# Side-chain substitutions in a minibinder against a Brevundimonas protein

The target is an SOS response-associated peptidase family protein from Brevundimonas sp.

Target sequence: MRPSWPLRFGFPPPAPKRPPVINFRSEGRRFSNGPAGGRCLVPVSGFYEFTGTKYPKTRWVLRGVDQPFVALAAIWRAGADGAPDAFSLLTAGPGPDVAPYHDRGVIPLPPAAWADWLFDRRPAGELLAPPPAGTLVAEPAPRGG

Starting binder sequence: MSEKEAVVVVLSRSGKAALRPASPLAPNSKEDFDAFLRALVENGVILNPYRDEDGDIWVYYAR

The predicted pose of the binder on its target:
């Protein structure tokens, strides 16, 4: 038995020649806990966004203001036929801090919402919203050169 | 560069589970990882985290 297998980032592609599902749109969806999948949190130090349509693009790292990490809302699914379990990051509209960089955003949850999210204590629609202004700060993050 | 694992916190019916990092975006040090575990305790998600001799982290979900 393998009780501690790491989860793969991204669900298997929905069809041949499509990429893995690393982002999952959250609007209008229910996310229930069960043996085949459920709600989870993904701690990150930051995430990248890019601005500009042509070289050179500006890369930004977004981080929680004065926080070593943010916890992103996510869902996981059990793998079938020996495939590893996987997770996908939930997305919503960008919110005020992400909007200058992209028209969608991952969803950092405030600590007070972690248990309500994980244990299905509140509806997803009440919890899965872009964070308020001032939650995230962006800094230039040049690529390795 | 190899991807790093992150902690994935899932509901457990048994109330006890082993956790391993499961995301390439997770905090890069054991100190930051331990800080995340403490935050989970502080915010009512897990209880009594314990690291065994093999490096596995055991928790009780506070559900």
């Amino acid at each position: 038995m393998r009780p501690s297998w790491p989860l793969r980032f991204g669900f298997p592609p929905p069809a041949p020649k499509r990429p893995p599902v690393i982002n999952f749109r959250s609007e209008g969806r229910r996310f229930s806990n069960g043996p085949a999948g459920g709600r989870c949190l993904v701690p990150v130090s930051g995430f990248y966004e890019f601005t500009g349509t042509k070289y050179p693009k500006t890369r930004w790292v977004l981080r929680g203001v004065d926080q070593p990490f943010v916890a992103l809302a996510a869902i996981w699914r059990a793998g079938a036929d020996g495939a590893p379990d996987a997770f996908s990051l939930l997305t919503a509209g960008p919110g005020p801090d992400v909007a200058p960089y992209h028209d969608r955003g991952v969803i950092p949850l405030p600590p007070a919402a972690w248990a309500d999210w994980l244990f299905d204590r509140r509806p997803a629609g009440e919890l899965l919203a872009p964070p308020p202004a001032g939650t995230l700060v962006a800094e230039p993050a040049p690529r390795g050169g | 560069m190899s991807e790093k694992e992150a902690v994935v916190v899932v509901l457990s019916r048994s109330g006890k589970a082993a956790l391993r990092p499961a995301s390439p975006l997770a905090p890069n040090s054991k100190e930051d990882f331990d800080a995340f575990l403490r935050a989970l305790v502080e915010n009512g998600v897990i209880l009594n985290p314990y690291r065994d001799e093999d490096g596995d982290i055991w928790v009780y979900y506070a559900r």

All structures here are computed rather than measured, so read every effect on binding as a prediction.

## 1. Arg20Ser and Ala39Trp

The binder's loop residue Arg20 has no steady target contact, while Ala39, in helix 1, rests against target Trp114. This candidate is predicted to be a weaker binder than the parent sequence, the best design so far. It finds no reliable pose; tryptophan may be too bulky beside Trp114, though either substitution could be responsible.

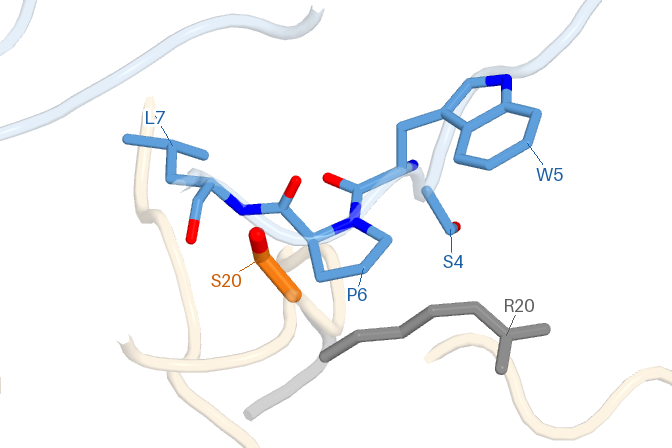
Arg20Ser overlaid on the parent pose near target Ser4 to Leu7, with the old side chain gray, the new orange and target residues blue. Here and below, any dashes link polar atoms that lie close in one sampled model; only those that persist from model to model count as bonds in the text.

## 2. Ala22Arg and Leu25Phe

In a binder loop, Ala22 touches target Pro6 and Leu25 touches target Val44. Modeling places the candidate about level with the parent sequence, which is retained. The pose shifts: Phe25 meets target Phe9, Val44 and Leu89, while Arg22 has no lasting partner, so gain and loss may cancel.

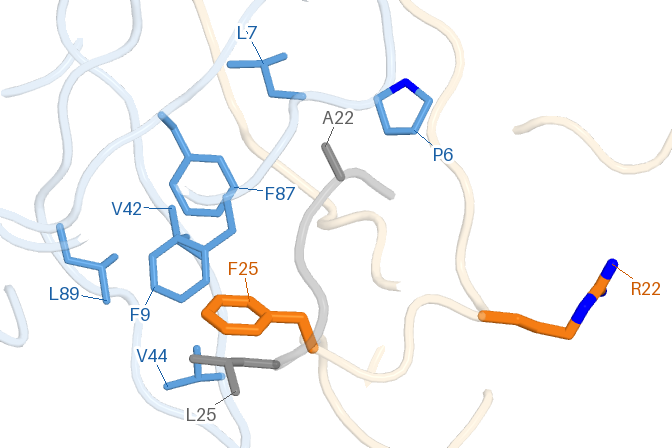
Leu25Phe and Ala22Arg with target Pro6, Phe9, Val44 and Leu89.

## 3. Val10Ala and Leu40Tyr

Binder loop residue Val10 leans on target Trp76, and helical Leu40 on target Trp114. These substitutions are expected to lower affinity and are dropped. No dependable pose emerges; alanine may remove useful packing, or tyrosine may crowd the helix contact.

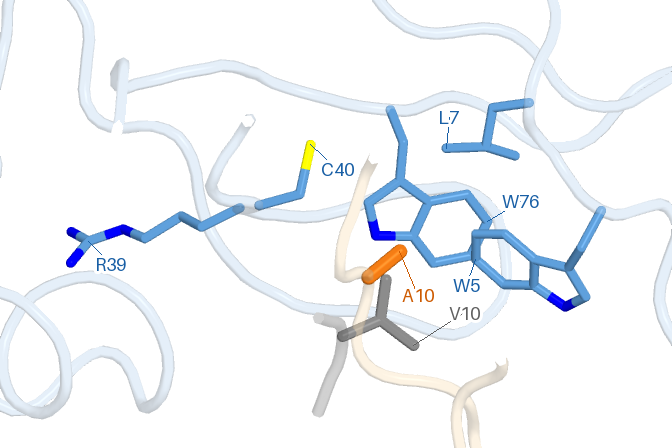
Val10Ala with target Leu7, Cys40 and Trp76.

## 4. Ser23Pro and Leu25Lys

Binder loop residue Ser23 grazes target Phe87, and Leu25 contacts target Val44. Computationally, this candidate binds unfavorably compared with the parent sequence. Its placement is uncertain. Proline may restrict the loop, or lysine's charge may suit the nonpolar surface poorly.

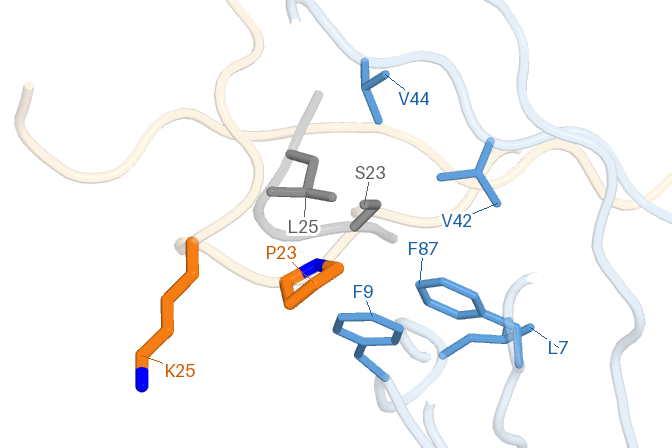
Leu25Lys and Ser23Pro overlaid on the parent pose near target Phe9, Val44 and Phe87.

## 5. Val9Ile and Leu25Met

Val9, in binder strand 1, brushes target Cys40, Leu41 and Leu118; binder Leu25 sits against target Val44. With these substitutions, predicted affinity is roughly preserved, and the parent sequence stays. Ile9 remains a marginal contact and Met25 moves to target Tyr48, apparently an even trade.

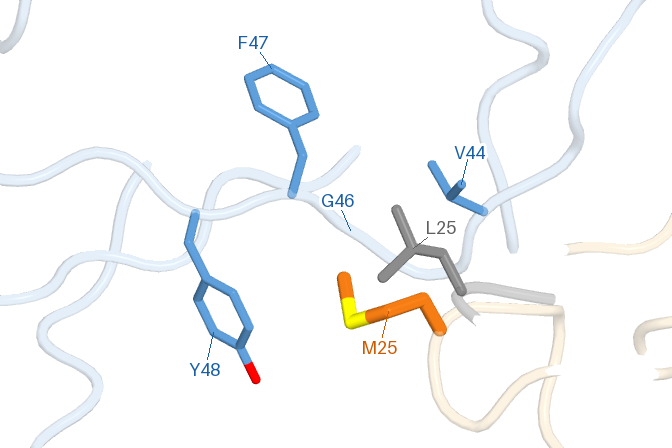
Leu25Met with target Val44 and Tyr48.

## 6. Val10Gln and Ala39Gln

Binder Val10 and Ala39 lie against target Trp76 and Trp114, respectively. We'd expect this candidate's binding to be weaker than the parent sequence's. It lacks a trustworthy pose, perhaps because longer, polar side chains fit these aromatic surfaces poorly.

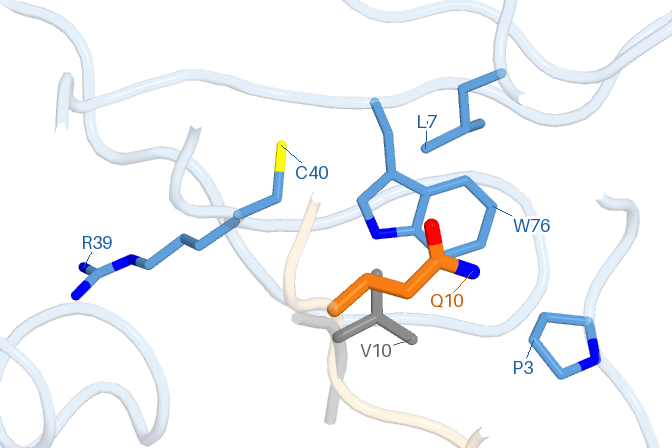
Val10Gln with target Leu7, Arg39 and Trp76.

## 7. Pro24Arg and Phe36Tyr

Binder loop residue Pro24 contacts target Phe9, and helical Phe36 contacts target Pro43 and Phe69. The candidate is modeled as a weaker binder than the parent sequence. No clear pose results; losing proline's rigidity or burying tyrosine's hydroxyl could be the cost.

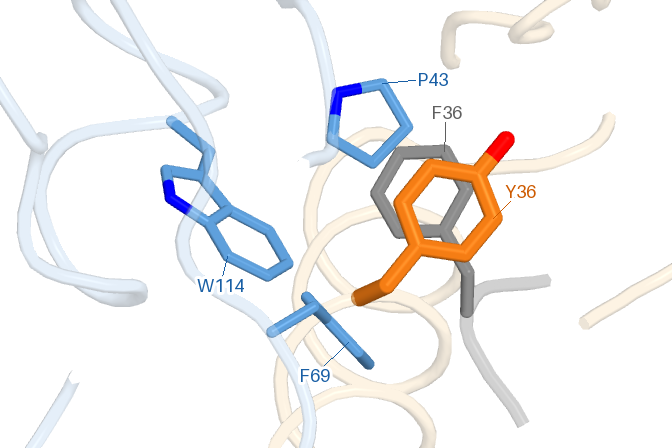
Phe36Tyr overlaid on the parent pose near target Pro43, Phe69 and Trp114.

## 8. Ala26Ile and Gly44Phe

In the binder's loops, Ala26 skims target Pro43, and Gly44 skims target Ala115 and Phe119. Prediction places this pair below the parent sequence. The complex is poorly defined. Both substitutions add bulk, and the backbone may need glycine's flexibility.

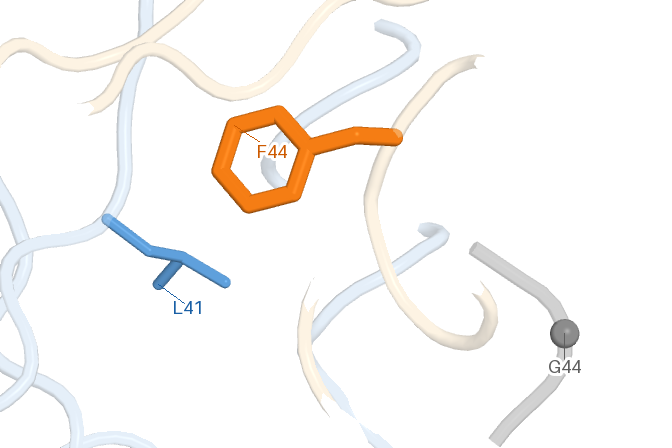
Gly44Phe overlaid on the parent pose near target Leu41.

## 9. Val9Tyr and Leu11His

Binder Val9 lightly touches target Cys40, Leu41 and Leu118, while loop residue Leu11 meets target Asn33 and Phe119. The substitutions are expected to leave affinity about intact, and neither is kept. Tyr9 reaches target Leu7, Cys40 and Trp76, His11 switches to Trp76, and binder Trp58 gains target Arg2. These gains may merely offset Leu11's lost contacts.

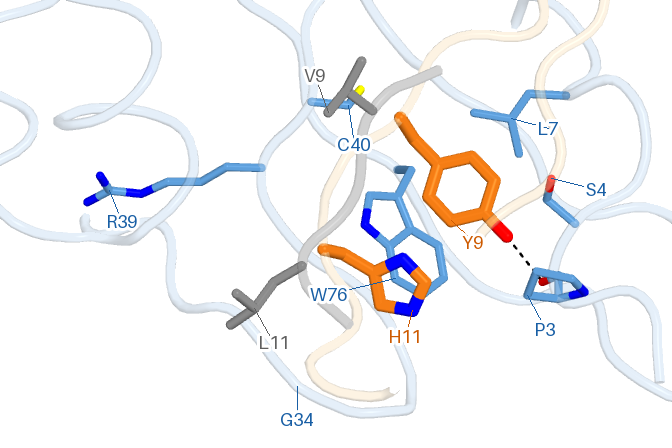
Val9Tyr and Leu11His with target Leu7, Cys40 and Trp76.

## 10. Val45Trp

Binder loop residue Val45 nestles among target Trp114, Ala115 and Leu118. Computationally, the binder carrying Val45Trp compares unfavorably with the parent sequence. This substitution alone leaves the pose unresolved, suggesting that the site accommodates valine but not a large indole ring.

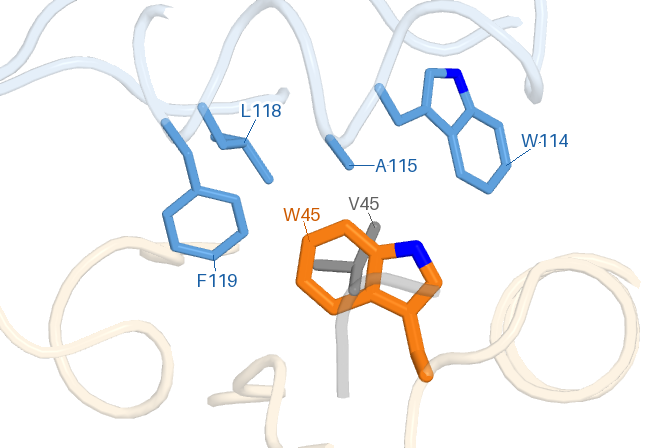
Val45Trp with target Trp114, Ala115, Leu118 and Phe119.

## 11. Phe36Val and Asp56Arg

Binder Phe36 rests on target Pro43 and Phe69; Asp56, in binder strand 4, has no consistent target contact. Predicted affinity climbs, and this candidate becomes the parent sequence.

Val36 keeps both partners, while Arg56 finds no steady one. The pose shifts, bringing binder Val9 onto target Leu41 and Pro43, and binder Arg20 onto target Leu7. Binder Leu25 and Tyr61 lose their packing against target Val44 and Phe119, respectively. The smaller valine may let the binder settle differently, but neither substitution is tested alone.

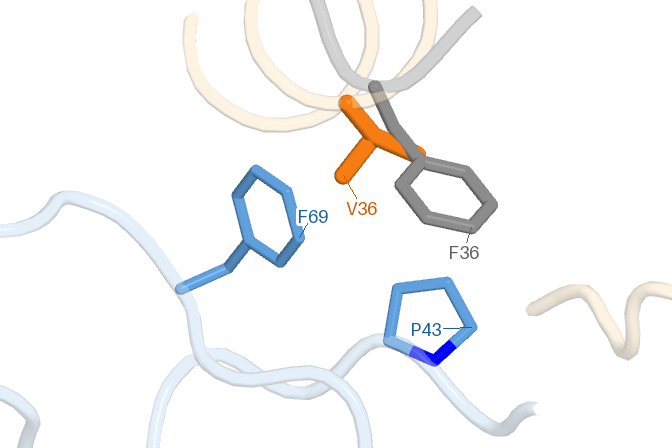
Phe36Val with target Pro43 and Phe69.

## 12. Leu25Pro and Ser29Ile

Binder Leu25 now contacts target Phe9 and Phe87, while loop residue Ser29 has no stable partner. The candidate is predicted to be a far weaker binder than the parent sequence. It has no convincing pose; proline may distort the loop and sacrifice leucine's packing, although Ser29Ile could also contribute.

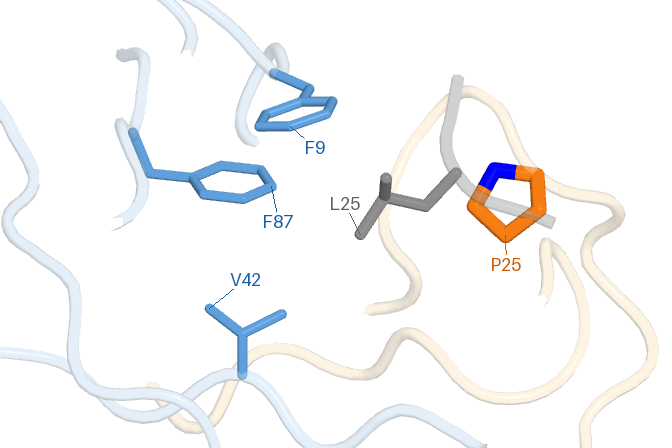
Leu25Pro overlaid on the parent pose near target Phe9, Val42 and Phe87.

## 13. Val7Ile and Leu40Val

Val7, in binder strand 1, touches target Pro43, and binder Leu40 touches target Trp114. Modeling places this candidate far below the parent sequence. No reliable pose remains, suggesting that shape matters at one or both sites even when the chemistry stays nonpolar. Valine also favors helices less than leucine does.

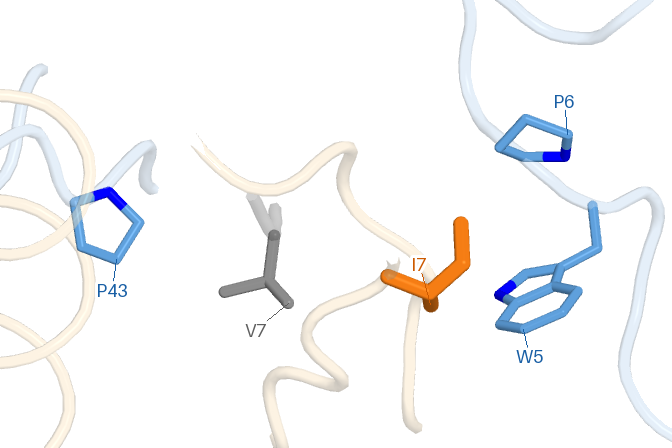
Val7Ile overlaid on the parent pose near target Trp5, Pro6 and Pro43.

## 14. Ala17Asn and Leu25Val

Ala17, in binder strand 2, meets target Phe119; binder Leu25 meets target Phe9 and Phe87. These substitutions are expected to lower affinity. In a shifted pose, Asn17 has no steady contact, Val25 only grazes target Val44, and binder Val9 and Leu11 lose contacts. Reduced nonpolar packing is a likely cause.

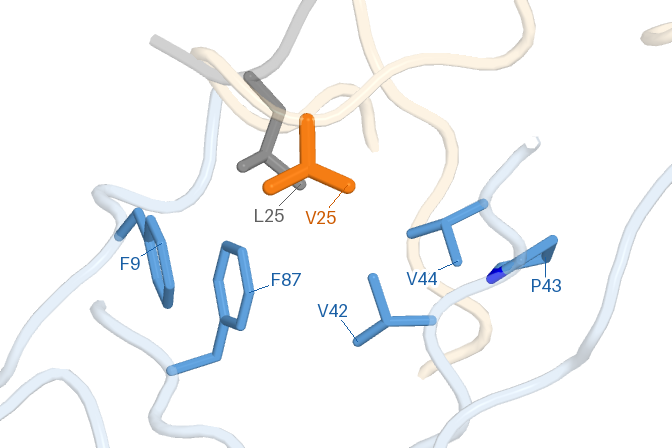
Leu25Val with target Phe9, Val44 and Phe87.

## 15. Leu11Pro and Asn28Val

Binder Leu11 contacts target Asn33 and Phe119, while loop residue Asn28 brushes target Pro43, Val44 and Ser45. Computationally, this candidate binds favorably compared with the parent sequence and replaces it.

Pro11 lies against target Leu118 and Phe119, and Val28 against target Pro43 and Val44. The backbone of binder Pro27 gains a hydrogen bond to target Ser45, and binder Asp32 replaces Ala35 against target Pro68. Better nonpolar fit in either loop could explain the gain.

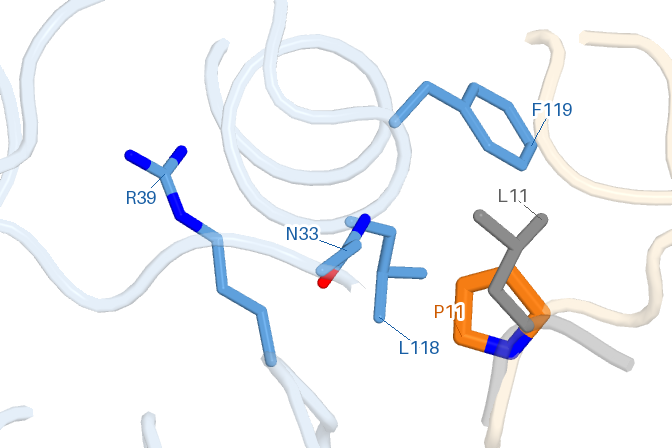
Leu11Pro with target Asn33, Leu118 and Phe119.

## 16. Ala26Asn

Binder Ala26 now hydrogen-bonds through its backbone to target Ser45. With Ala26Asn, predicted affinity climbs sharply, and the substitution joins the parent sequence.

Asn26 keeps those bonds, fits against target Gly46 and Tyr48, and hydrogen-bonds to Tyr48. This lone substitution earns the credit, probably because its amide reaches a polar partner from an already anchored backbone. The side chains of alanine and the earlier isoleucine cannot make that bond.

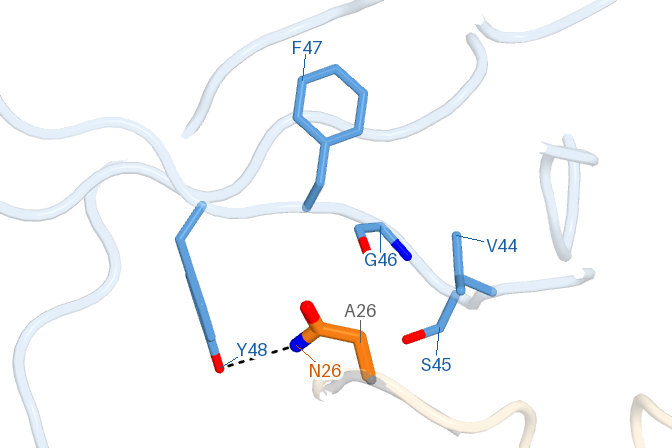
Ala26Asn with target Ser45, Gly46 and Tyr48.

## 17. Ser23Pro and Ser29Ile

Binder Ser23 skims target Leu7 and Phe9, and binder Ser29 has no persistent contact. We'd expect binding to be far weaker than the parent sequence's. Neither new residue gains a partner. Binder Pro27 now touches target Tyr48, but binder Asn26 loses its hydrogen bonds to Tyr48 and the Ser45 backbone, suggesting that the loop is disturbed indirectly.

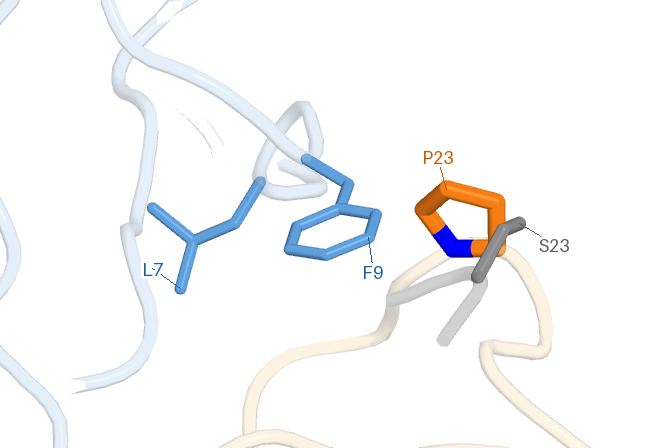
Ser23Pro with target Leu7 and Phe9.

## 18. Phe33His and Tyr61Arg

Phe33, in binder helix 1, makes no steady target contact; loop residue Tyr61 again rests on target Phe119. This candidate is predicted to be a much weaker binder than the parent sequence. Its pose is uncertain. Arginine may forfeit aromatic packing, or histidine may unsettle the binder's own fold.

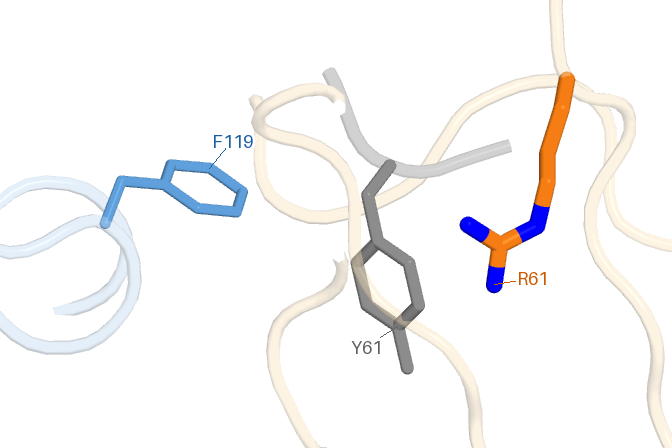
Tyr61Arg overlaid on the parent pose near target Phe119.

## What the predictions favor

Candidate 16 is the best overall, carrying Leu11Pro, Ala26Asn, Asn28Val, Phe36Val and Asp56Arg. It is predicted to bind far better than the starting design, with a confidently modeled interface.

Final binder sequence: MSEKEAVVVVPSRSGKAALRPASPLNPVSKEDFDAVLRALVENGVILNPYRDEDGRIWVYYAR

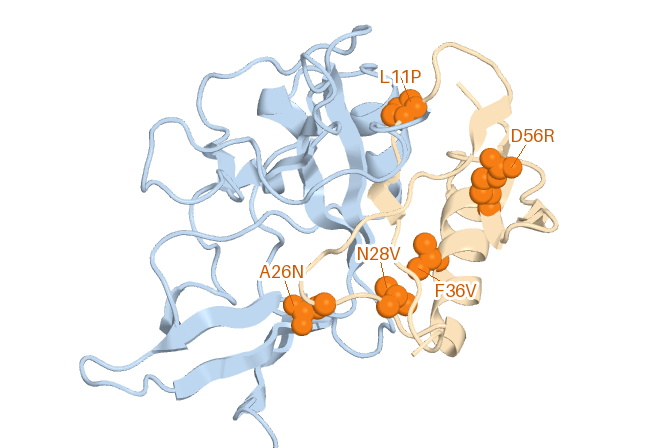
The final complex, with the target pale blue, the binder pale orange and substituted side chains as orange spheres.

The predictions favor compact nonpolar side chains across much of the interface. Binder Val7, Val9, Val28 and Val36 cover the region around target Pro43 and Val44. Binder Ala39, Leu40 and Val45 surround target Trp114, binder Val10 meets target Trp76, and binder Pro11 and the aromatic Tyr61 cover target Phe119. At binder position 25, leucine, methionine and phenylalanine appear acceptable, whereas candidates with lysine, proline or valine fare worse, always alongside another substitution.

Polar side chains are favored where they have partners. Binder Asn26, bonded to target Ser45 and Tyr48, is the clearest case, and binder Arg20 forms a salt bridge with target Asp85 in the final model. The predictions argue against tryptophan at binder position 45. Less directly, paired substitutions warn against bulk at 39, shrinking or adding polarity at 10, reshaping 40, and proline in place of Ser23 or Leu25 in the loop that presents Asn26.